# A nanobody on the helices of a DUF2007 protein

Let's begin with the surface our nanobody covers: a helical face where nonpolar side chains lie among serines and charged residues. It belongs to our target, a DUF2007 domain-containing protein from the Bacteroidota/Chlorobiota group. Every structure and verdict on binding here comes from computation, not experiment.

Here is the target: MAKNNQPKTVLASRNTSIISVAESLLNDAGIIYQISKNGVTEIQVTGDENILNARKILIDLEELDFHDNR

And here is the starting nanobody: QVQLVESGGGLVQAGGSLRLSCAASGFTSGIRLSGWYRQAPGKEREFVAAILSSTGNAYYADSVKGRFTISRDNAKNTVYLQMNSLKPEDTAVYYCAVYEIDLGRGVERHRYWGQGTQVTVSS

Modelled complex:
Amino acid sequence: MAKNNQPKTVLASRNTSIISVAESLLNDAGIIYQISKNGVTEIQVTGDENILNARKILIDLEELDFHDNR
Amino acid sequence: QVQLVESGGGLVQAGGSLRLSCAASGFTSGIRLSGWYRQAPGKEREFVAAILSSTGNAYYADSVKGRFTISRDNAKNTVYLQMNSLKPEDTAVYYCAVYEIDLGRGVERHRYWGQGTQVTVSS
């Protein structure tokens, strides 16, 4: 039985530049992803190891993207 | 060990240009994303521009798009920010930042900052 075949969101943003950077980083790391657009762009990844690695790769982007919030 | 050295800041009149450089050394893994951020007095640090090492694709904050150009010399591990049509609102300390990802055993990521270079645009 597949342990985690369901896609999980690893990044959600309205900032198209952040999404584009995230896509390039995941491609460079060889991580397959999906895009879901529903007002907000979501990057989704399948598989426990891929999800963990994607989140590690992308966590800095979320912090920088929202650094302007006070 | 890891060093980021910014240069090229200074005082310039509105409408002028400056070119910032950020030389990186001491990295053992490949730099994946290089960029510039800025912080004006009393404000939060904000994103300016970034460039991906693998593709050369460049990304810009809306406030600088069309005026600033980021580029990279992969052989020298140096990233540049060409700033044209400067405005007083561009006055800030500009920081180089790089994002290193090691894809060996266990994903490791590191983010490094330079010490900053002052850009002052007089009206």
């Amino acid at each position: 039985m597949a342990k985690n075949n369901q896609p999980k969101t690893v990044l959600a943003s309205r900032n198209t530049s952040i999404i584009s950077v995230a896509e390039s980083l995941l491609n460079d790391a060889g991580i397959i992803y999906q895009i879901s657009k529903n007002g907000v762009t979501e990057i989704q990844v399948t598989g426990d190891e891929n999800i963990l690695n994607a989140r590690k790769i992308l966590i800095d982007l979320e912090e920088l993207d929202f650094h302007d919030n006070r | 060990q890891v060093q980021l050295v910014e240069s090229g800041g200074g005082l310039v009149q509105a409408g002028g240009s400056l070119r910032l450089s950020c030389a990186a050394s001491g990295f053992t893994s490949g730099i994946r994303l290089s960029g510039w951020y800025r912080q004006a007095p009393g404000k939060e640090r904000e994103f300016v521009a970034a460039i991906l090492s693998s593709t050369g694709n460049a990304y810009y904050a809306d406030s600088v798009k069309g005026r600033f150009t980021i580029s990279r010399d992969n052989a020298k591990n140096t990233v540049y920010l060409q700033m044209n049509s400067l405005k007083p609102e561009d006055t800030a300390v500009y920081y180089c930042a790089v994002y290193e990802i090691d894809l060996g055993r266990g994903v490791e990521r590191h983010r490094y900052w330079g010490q900053g270079t002052q850009v002052t645009v007089s009206s």

We number each chain sequentially, without an antibody scheme. Mutations are always in the binder, and each mutant is built from, and compared with, the current lead, our best design so far.

## Mutant 1

We start with Tyr59Ile and Arg105Ser. In CDR2, Tyr59 rests against the target's Ser17 and Val21, while Arg105 in CDR3 has no lasting contact. Per the model, the pair probably enhances recognition of the target, and it becomes the current lead.

Ile59 adds the target's Ile18, and Ser105 stays free. The binder shifts: its Asn57 gains hydrogen bonds to target Ser20 and Ser24, and its Ile31 meets target Asp28, although its Arg32 loses a salt bridge and its Arg109 a hydrogen bond. Isoleucine plausibly suits this nonpolar patch, but we can't separate the two mutations.

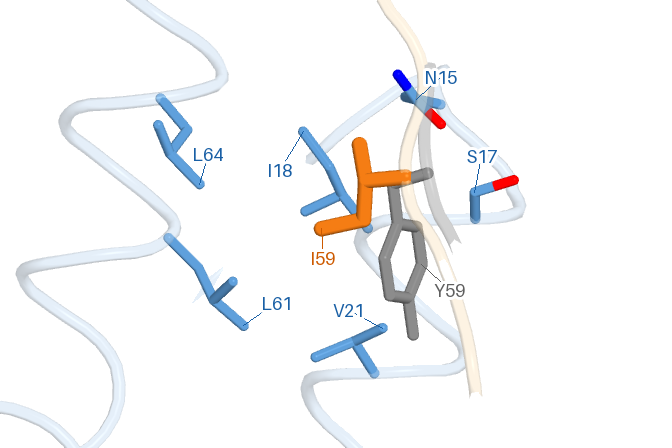
Tyr59Ile near target Ser17, Ile18 and Val21, with the old binder overlaid on the new pose, the old side chain gray, the new orange and target residues blue. Only one of the repeated predictions is pictured each time, with dashes for its possible hydrogen bonds; some don't hold up in repeat predictions, and the text doesn't count them.

## Mutant 2

Next is Tyr99Asn, in CDR3, where the ring now lies against the target's Asp60. The predicted affinity comes out behind the current lead's.

Asn99 hydrogen-bonds to Asp60, and the binder's Arg32 forms a salt bridge there, but the pose shifts, pulling its Ile31 and Leu52 off the target. The new polar contacts apparently don't repay the lost packing.

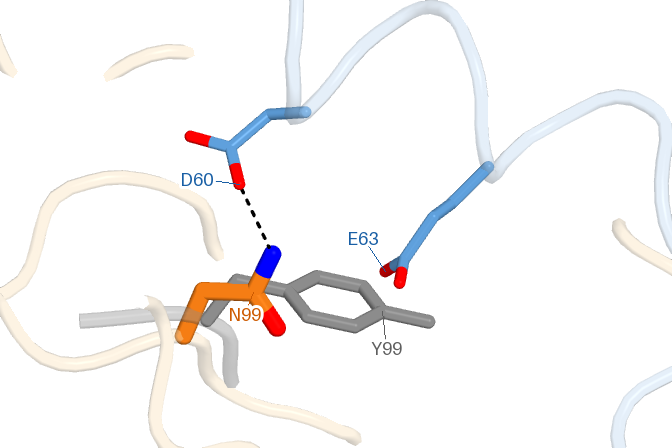
Tyr99Asn by target Asp60 and Glu63, with the old binder overlaid on the new pose.

## Mutant 3

Now take Leu52Phe and Ser54Lys. Leu52 touches the target's Ser24 and Leu25, and Ser54 hydrogen-bonds to its Asp28. The modelled interaction suffers badly.

No reliable pose emerges. Lysine might seem a natural partner for aspartate, but both replacements are larger, and either could crowd CDR2 against the helix.

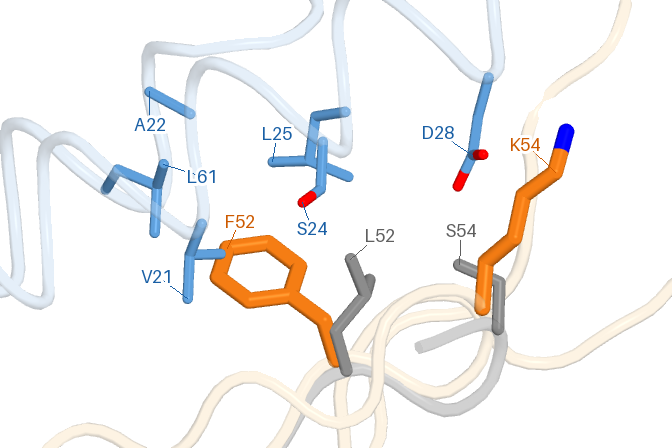
Leu52Phe and Ser54Lys, placed on the earlier pose, near target Ser24, Leu25 and Asp28.

## Mutant 4

Arg109Tyr and Arg111Gly replace two CDR3 arginines. Both form salt bridges with the target's Asp60; Arg109 also touches its Ile59, and Arg111 pairs with its Glu63. The binder's predicted hold loosens.

Tyr109 hydrogen-bonds to Asp60, and Gly111 loses contact. The binder's Asp62 no longer sits near the like-charged target Asp68, but that relief probably can't offset the missing salt bridges.

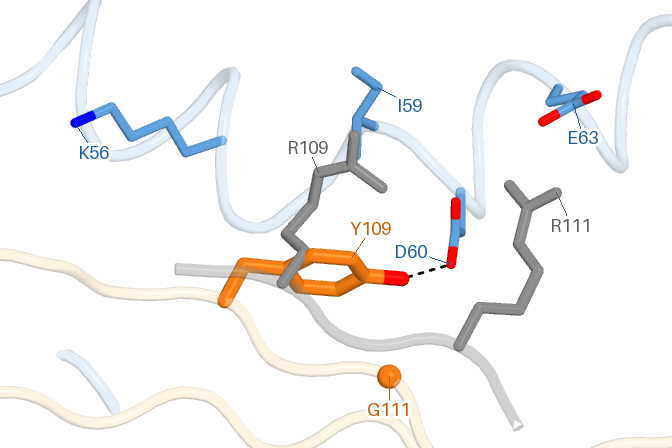
Arg109Tyr and Arg111Gly near target Ile59, Asp60 and Glu63.

## Mutant 5

Consider Ile31Phe with Val107Asp. Ile31, in CDR1, touches the target's Asp28, while Val107, in CDR3, nestles among its Asn53, Lys56 and Ile57. This binder is predicted to engage far less tightly than the current lead.

The model can't place it with confidence. Burying a charge beside the target's Ile57 could be costly, though the larger ring at 31 may contribute.

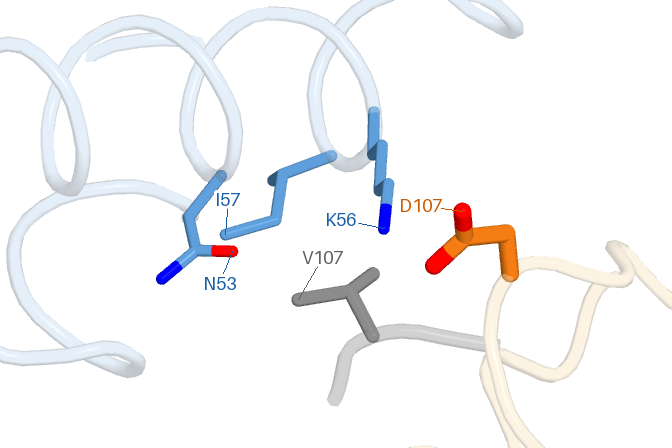
Val107Asp, placed on the earlier pose, near target Asn53, Lys56 and Ile57.

## Mutant 6

Here Ile59Ser joins Tyr99Asn. The binder's Ile59 covers target Ser17, Ile18 and Val21, and its Tyr99 meets target Asp60. Computed binding comes out much weaker.

There is no dependable pose. Tyr99Asn alone costs less, so serine probably adds damage by leaving the nonpolar patch uncovered.

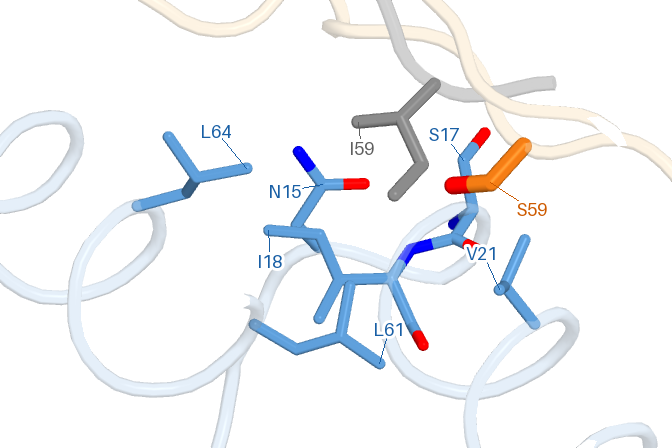
Ile59Ser near target Ser17, Ile18 and Val21.

## Mutant 7

With Tyr99Leu, we return to the ring beside the target's Asp60. Per the model, the mutation probably improves recognition, and we carry it forward.

Leu99 keeps that contact, and the binder's Arg109 regains its hydrogen bond to the backbone of target Lys56. Leucine is slimmer than tyrosine yet, unlike asparagine, nonpolar, so it may preserve packing while letting CDR3 settle.

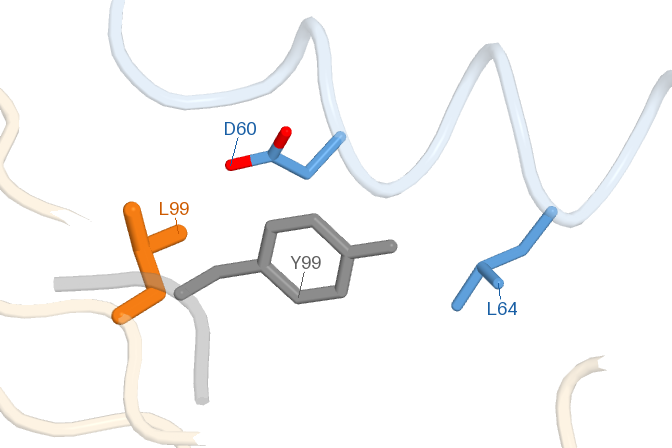
Tyr99Leu near target Asp60 and Leu64.

## Mutant 8

Val107Glu changes the valine lying against the target's Asn53, Lys56 and Ile57. The predicted affinity falls far behind the current lead's.

The binder adopts another pose, with Glu107 making no persistent contact. Despite the nearby lysine, this site seems to favor nonpolar packing over an acid, consistent with the earlier aspartate mutant.

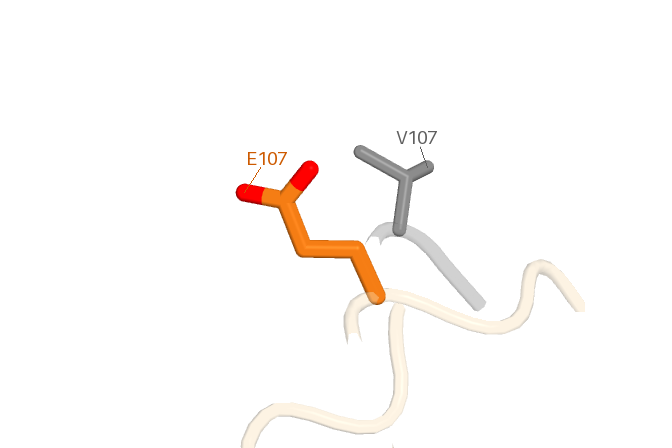
Val107Glu, with the old binder overlaid on the new pose and no target residue near enough to draw.

## Mutant 9

Now we try Arg109Leu and Arg111Gln. Both arginines pair with the target's Asp60, and Arg109 also touches its Lys56 and Ile59, hydrogen-bonding to the Lys56 backbone. The computed interaction suffers heavily.

Leu109 retains only the packing against Lys56, and Gln111 disengages. Neutralizing both arginines again leaves Asp60 without its salt bridges, the likely cost.

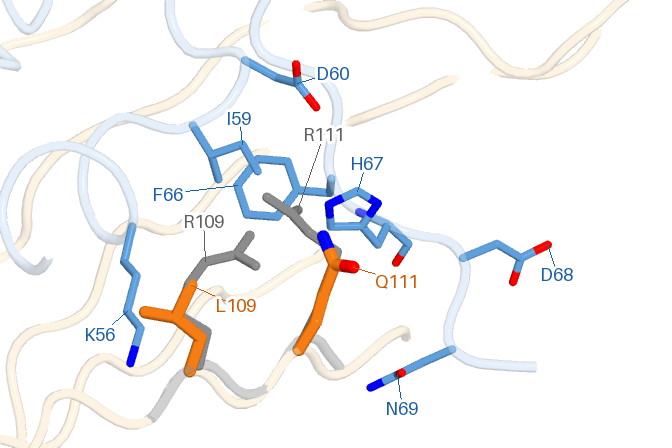
Arg109Leu and Arg111Gln near target Lys56, Ile59 and Asp60.

## Mutant 10

Back in CDR2, we have Asn57Trp and Ile59Tyr. Asn57 hydrogen-bonds to the target's Ser20 and Ser24, and Ile59 touches its Ile18 and Val21. The modelled hold loosens sharply.

No convincing pose remains. The starting design accommodates Tyr59, so tryptophan's bulk is a suspect, but this pair doesn't isolate it.

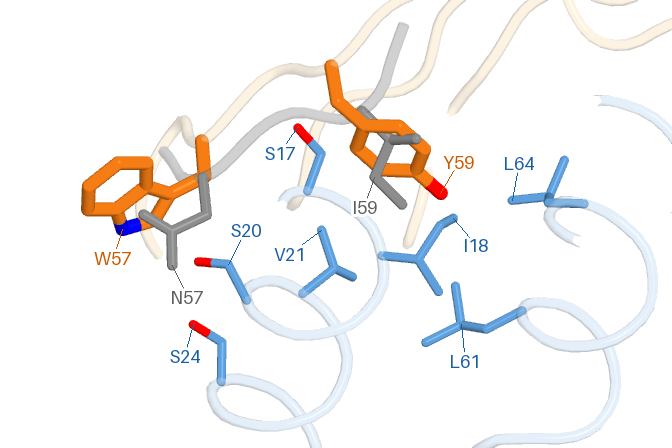
Asn57Trp and Ile59Tyr near target Ile18, Ser20, Val21 and Ser24.

## Mutant 11

Next come Thr55Ile and Arg109Lys. Thr55 only grazes the target's Ser24, while Arg109 engages its Lys56, Ile59 and Asp60. We get a binder expected to engage less tightly than the current lead.

Ile55 now presses against Ser24. Lys109 keeps the salt bridge and backbone hydrogen bond but loses the target's Ile59, and the binder's Ile31 leaves target Ala29. Arginine's reach may matter alongside its charge, though Ile55 could also be responsible.

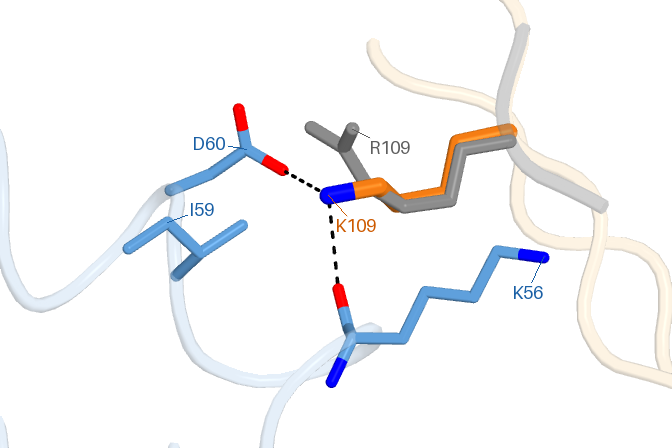
Arg109Lys near target Lys56, Ile59 and Asp60.

## Mutant 12

Leu103Ile changes the CDR3 residue resting on the target's Ala29. Predicted binding comes out about equal, and the current lead stays.

Ile103 makes the same contact. Alanine's methyl group seems content with either of these similarly sized nonpolar partners.

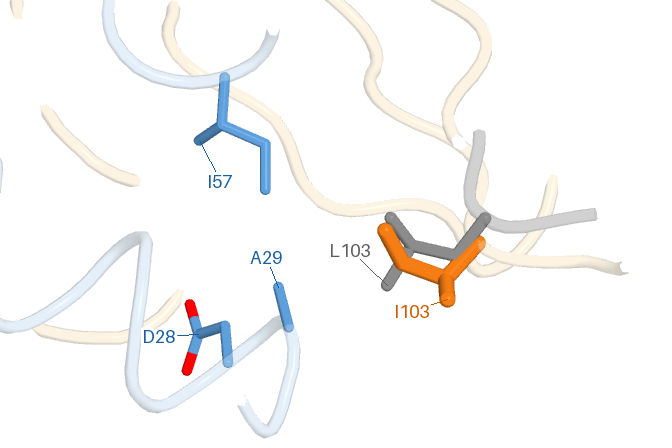
Leu103Ile near target Asp28, Ala29 and Ile57.

## Mutant 13

Thr55Tyr and Ala58Asn alter two residues that merely brush the target, Thr55 at its Ser24 and Ala58 at its Ser17 and Val21. Per the model, the pair probably impairs recognition severely.

The binder docks differently, with Tyr55 on the target's Ile57 and Asn58 out of contact. Light contact evidently needn't mean spare room for larger side chains.

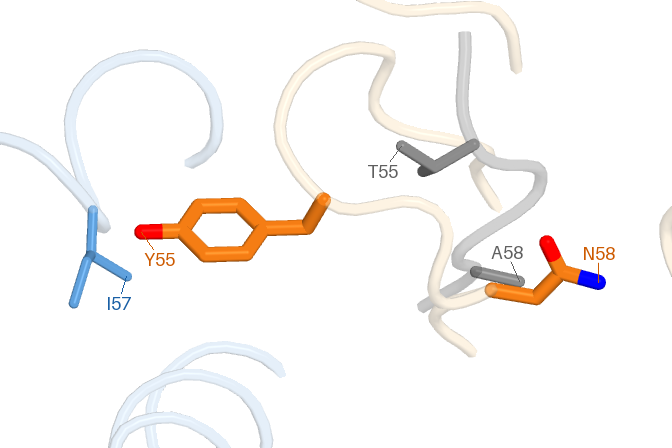
Thr55Tyr and Ala58Asn with target Ile57, the old binder overlaid on the new pose.

## Mutant 14

Now for Leu103Pro and Val107Ile. Leu103 touches the target's Ala29, and Val107 its Asn53, Lys56 and Ile57. The computed affinity trails the current lead's.

The pose changes, and neither new residue keeps a stable contact. Proline may distort CDR3, or isoleucine's extra carbon may overfill the valine's site.

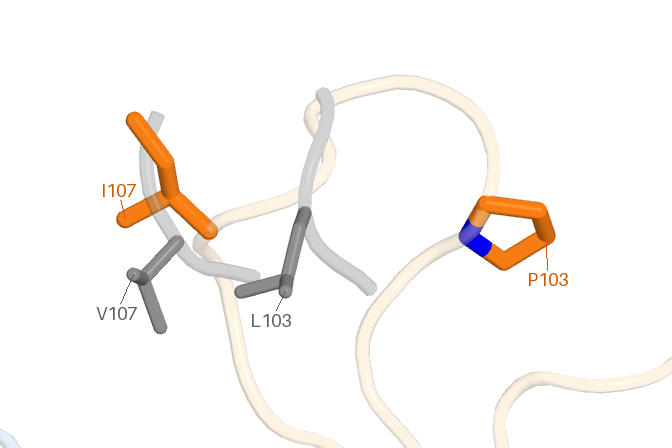
Leu103Pro and Val107Ile, with the old binder overlaid on the new pose and no target residue within drawing range.

## Mutant 15

Leu52Tyr and Leu103Tyr replace one leucine against the target's Ser24 and Leu25 and another against its Ala29. The predicted interaction suffers greatly.

The model finds no trustworthy arrangement. As with phenylalanine, a ring at 52 may be too large, although both mutants carry a second mutation.

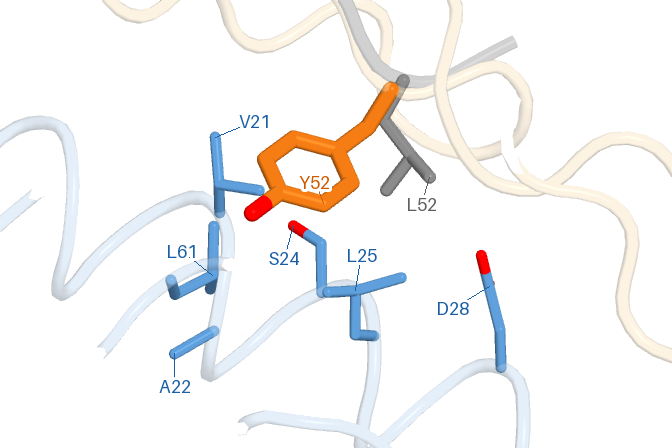
Leu52Tyr, placed on the earlier pose, near target Val21, Ser24 and Leu25.

## Mutant 16

Here we combine Thr28Ile and Ile59Tyr. The binder's Thr28 has no regular target contact, while its Ile59 touches target Ile18 and Val21. The expected hold loosens markedly.

Again the pose is uncertain. Both mutants restoring Tyr59 fare this way, suggesting that the current lead prefers isoleucine, though Thr28Ile could also disturb CDR1.

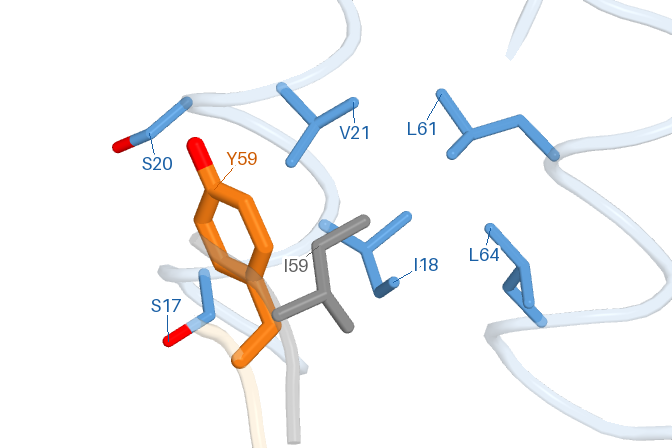
Ile59Tyr near target Ser17, Ile18 and Val21.

## Mutant 17

Take Ala58Ile with Leu103Ser. Ala58 skims the target's Ser17 and Val21, and Leu103 covers its Ala29. This binder is modelled as engaging less tightly than the current lead.

It sits in another pose, with neither new residue in sustained contact. Added bulk at 58 or lost nonpolar surface at 103 could explain this.

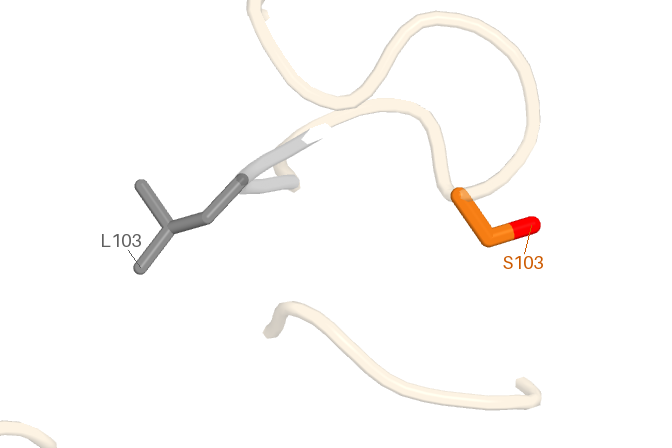
Leu103Ser, with the old binder overlaid on the new pose and no target residue close enough to show.

## Mutant 18

Ile31Val and Ile101Val each remove one carbon. Ile31 touches the target's Asp28 and Ala29, and Ile101 its Ile57. Predicted binding comes out weaker.

The binder repositions, and neither valine maintains contact. Perhaps one or both isoleucines need their full length to reach the helices.

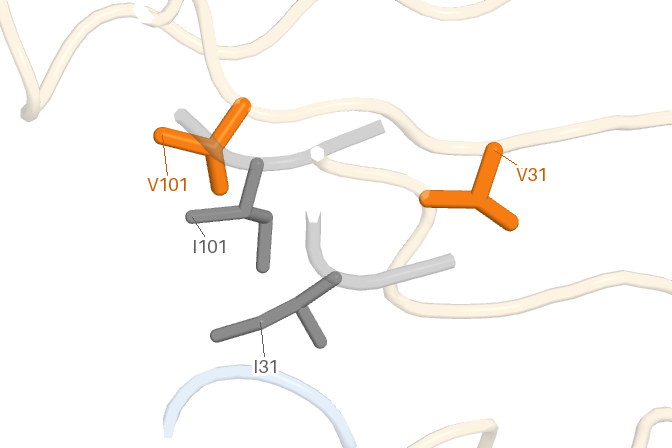
Ile31Val and Ile101Val, with the old binder overlaid on the new pose and no target residue near enough to appear.

## Mutant 19

Now consider Leu52Ala and Asn57Ser. Leu52 lies against the target's Ser24 and Leu25, and Asn57 hydrogen-bonds to its Ser20 and Ser24. Per the model, the pair probably enhances recognition by a wide margin, making this the current lead.

Ala52 just grazes the target's Val21 and Ser24, while Ser57 fits against its Ser20 and Val21. The binder's Thr55 now rests on Ser24 and hydrogen-bonds to it. Smaller side chains may let CDR2 lie closer to the helix, though neither mutation is tested alone.

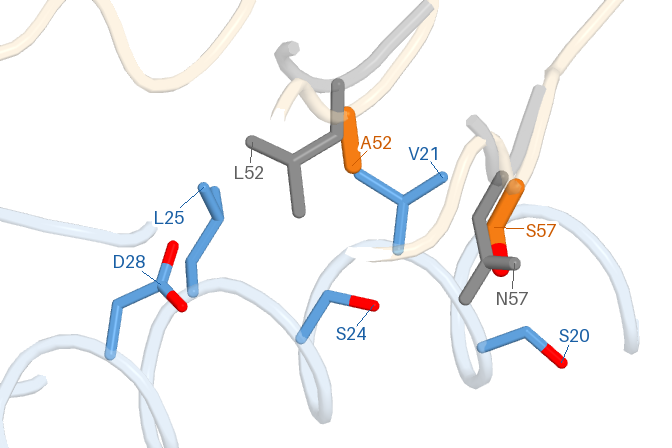
Leu52Ala and Asn57Ser near target Ser20, Val21, Ser24 and Leu25.

## What this target wants

Our best design carries Leu52Ala, Asn57Ser, Tyr59Ile, Tyr99Leu and Arg105Ser. It has a confidently modelled interface and is predicted to bind far better than the starting nanobody.

Its sequence is: QVQLVESGGGLVQAGGSLRLSCAASGFTSGIRLSGWYRQAPGKEREFVAAIASSTGSAIYADSVKGRFTISRDNAKNTVYLQMNSLKPEDTAVYYCAVLEIDLGSGVERHRYWGQGTQVTVSS

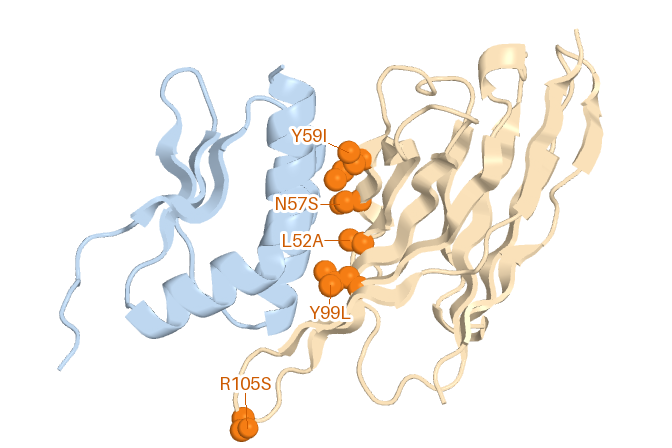
The final complex, with the target pale blue, the binder pale orange and side chains differing from the start as orange spheres.

In CDR2, the predictions favor compact residues: Ala52 and Ser57 together, Ser54 and Thr55 hydrogen-bonding to target Asp28 and Ser24, and Ile59 covering target Ser17, Ile18 and Val21.

In CDR3, they favor aliphatic side chains: Ile101 on target Ile57, leucine or isoleucine at 103 on target Ala29, and Val107 among target Asn53, Lys56 and Ile57. Leucine is preferred at 99, although it is not among the final design's main contacts. The binder's Arg109 and Arg111 supply positive charge for target Asp60. Elsewhere, its Arg32 rests on target Asp28 and its framework Phe47 on target Leu64, while its Asp62 remains near the like-charged target Asp68.

Bearing in mind that most mutations come in pairs, the predictions argue against bulkier CDR2 side chains, an acid at 107, small polar replacements for the nonpolar contacts, and giving up the two arginines.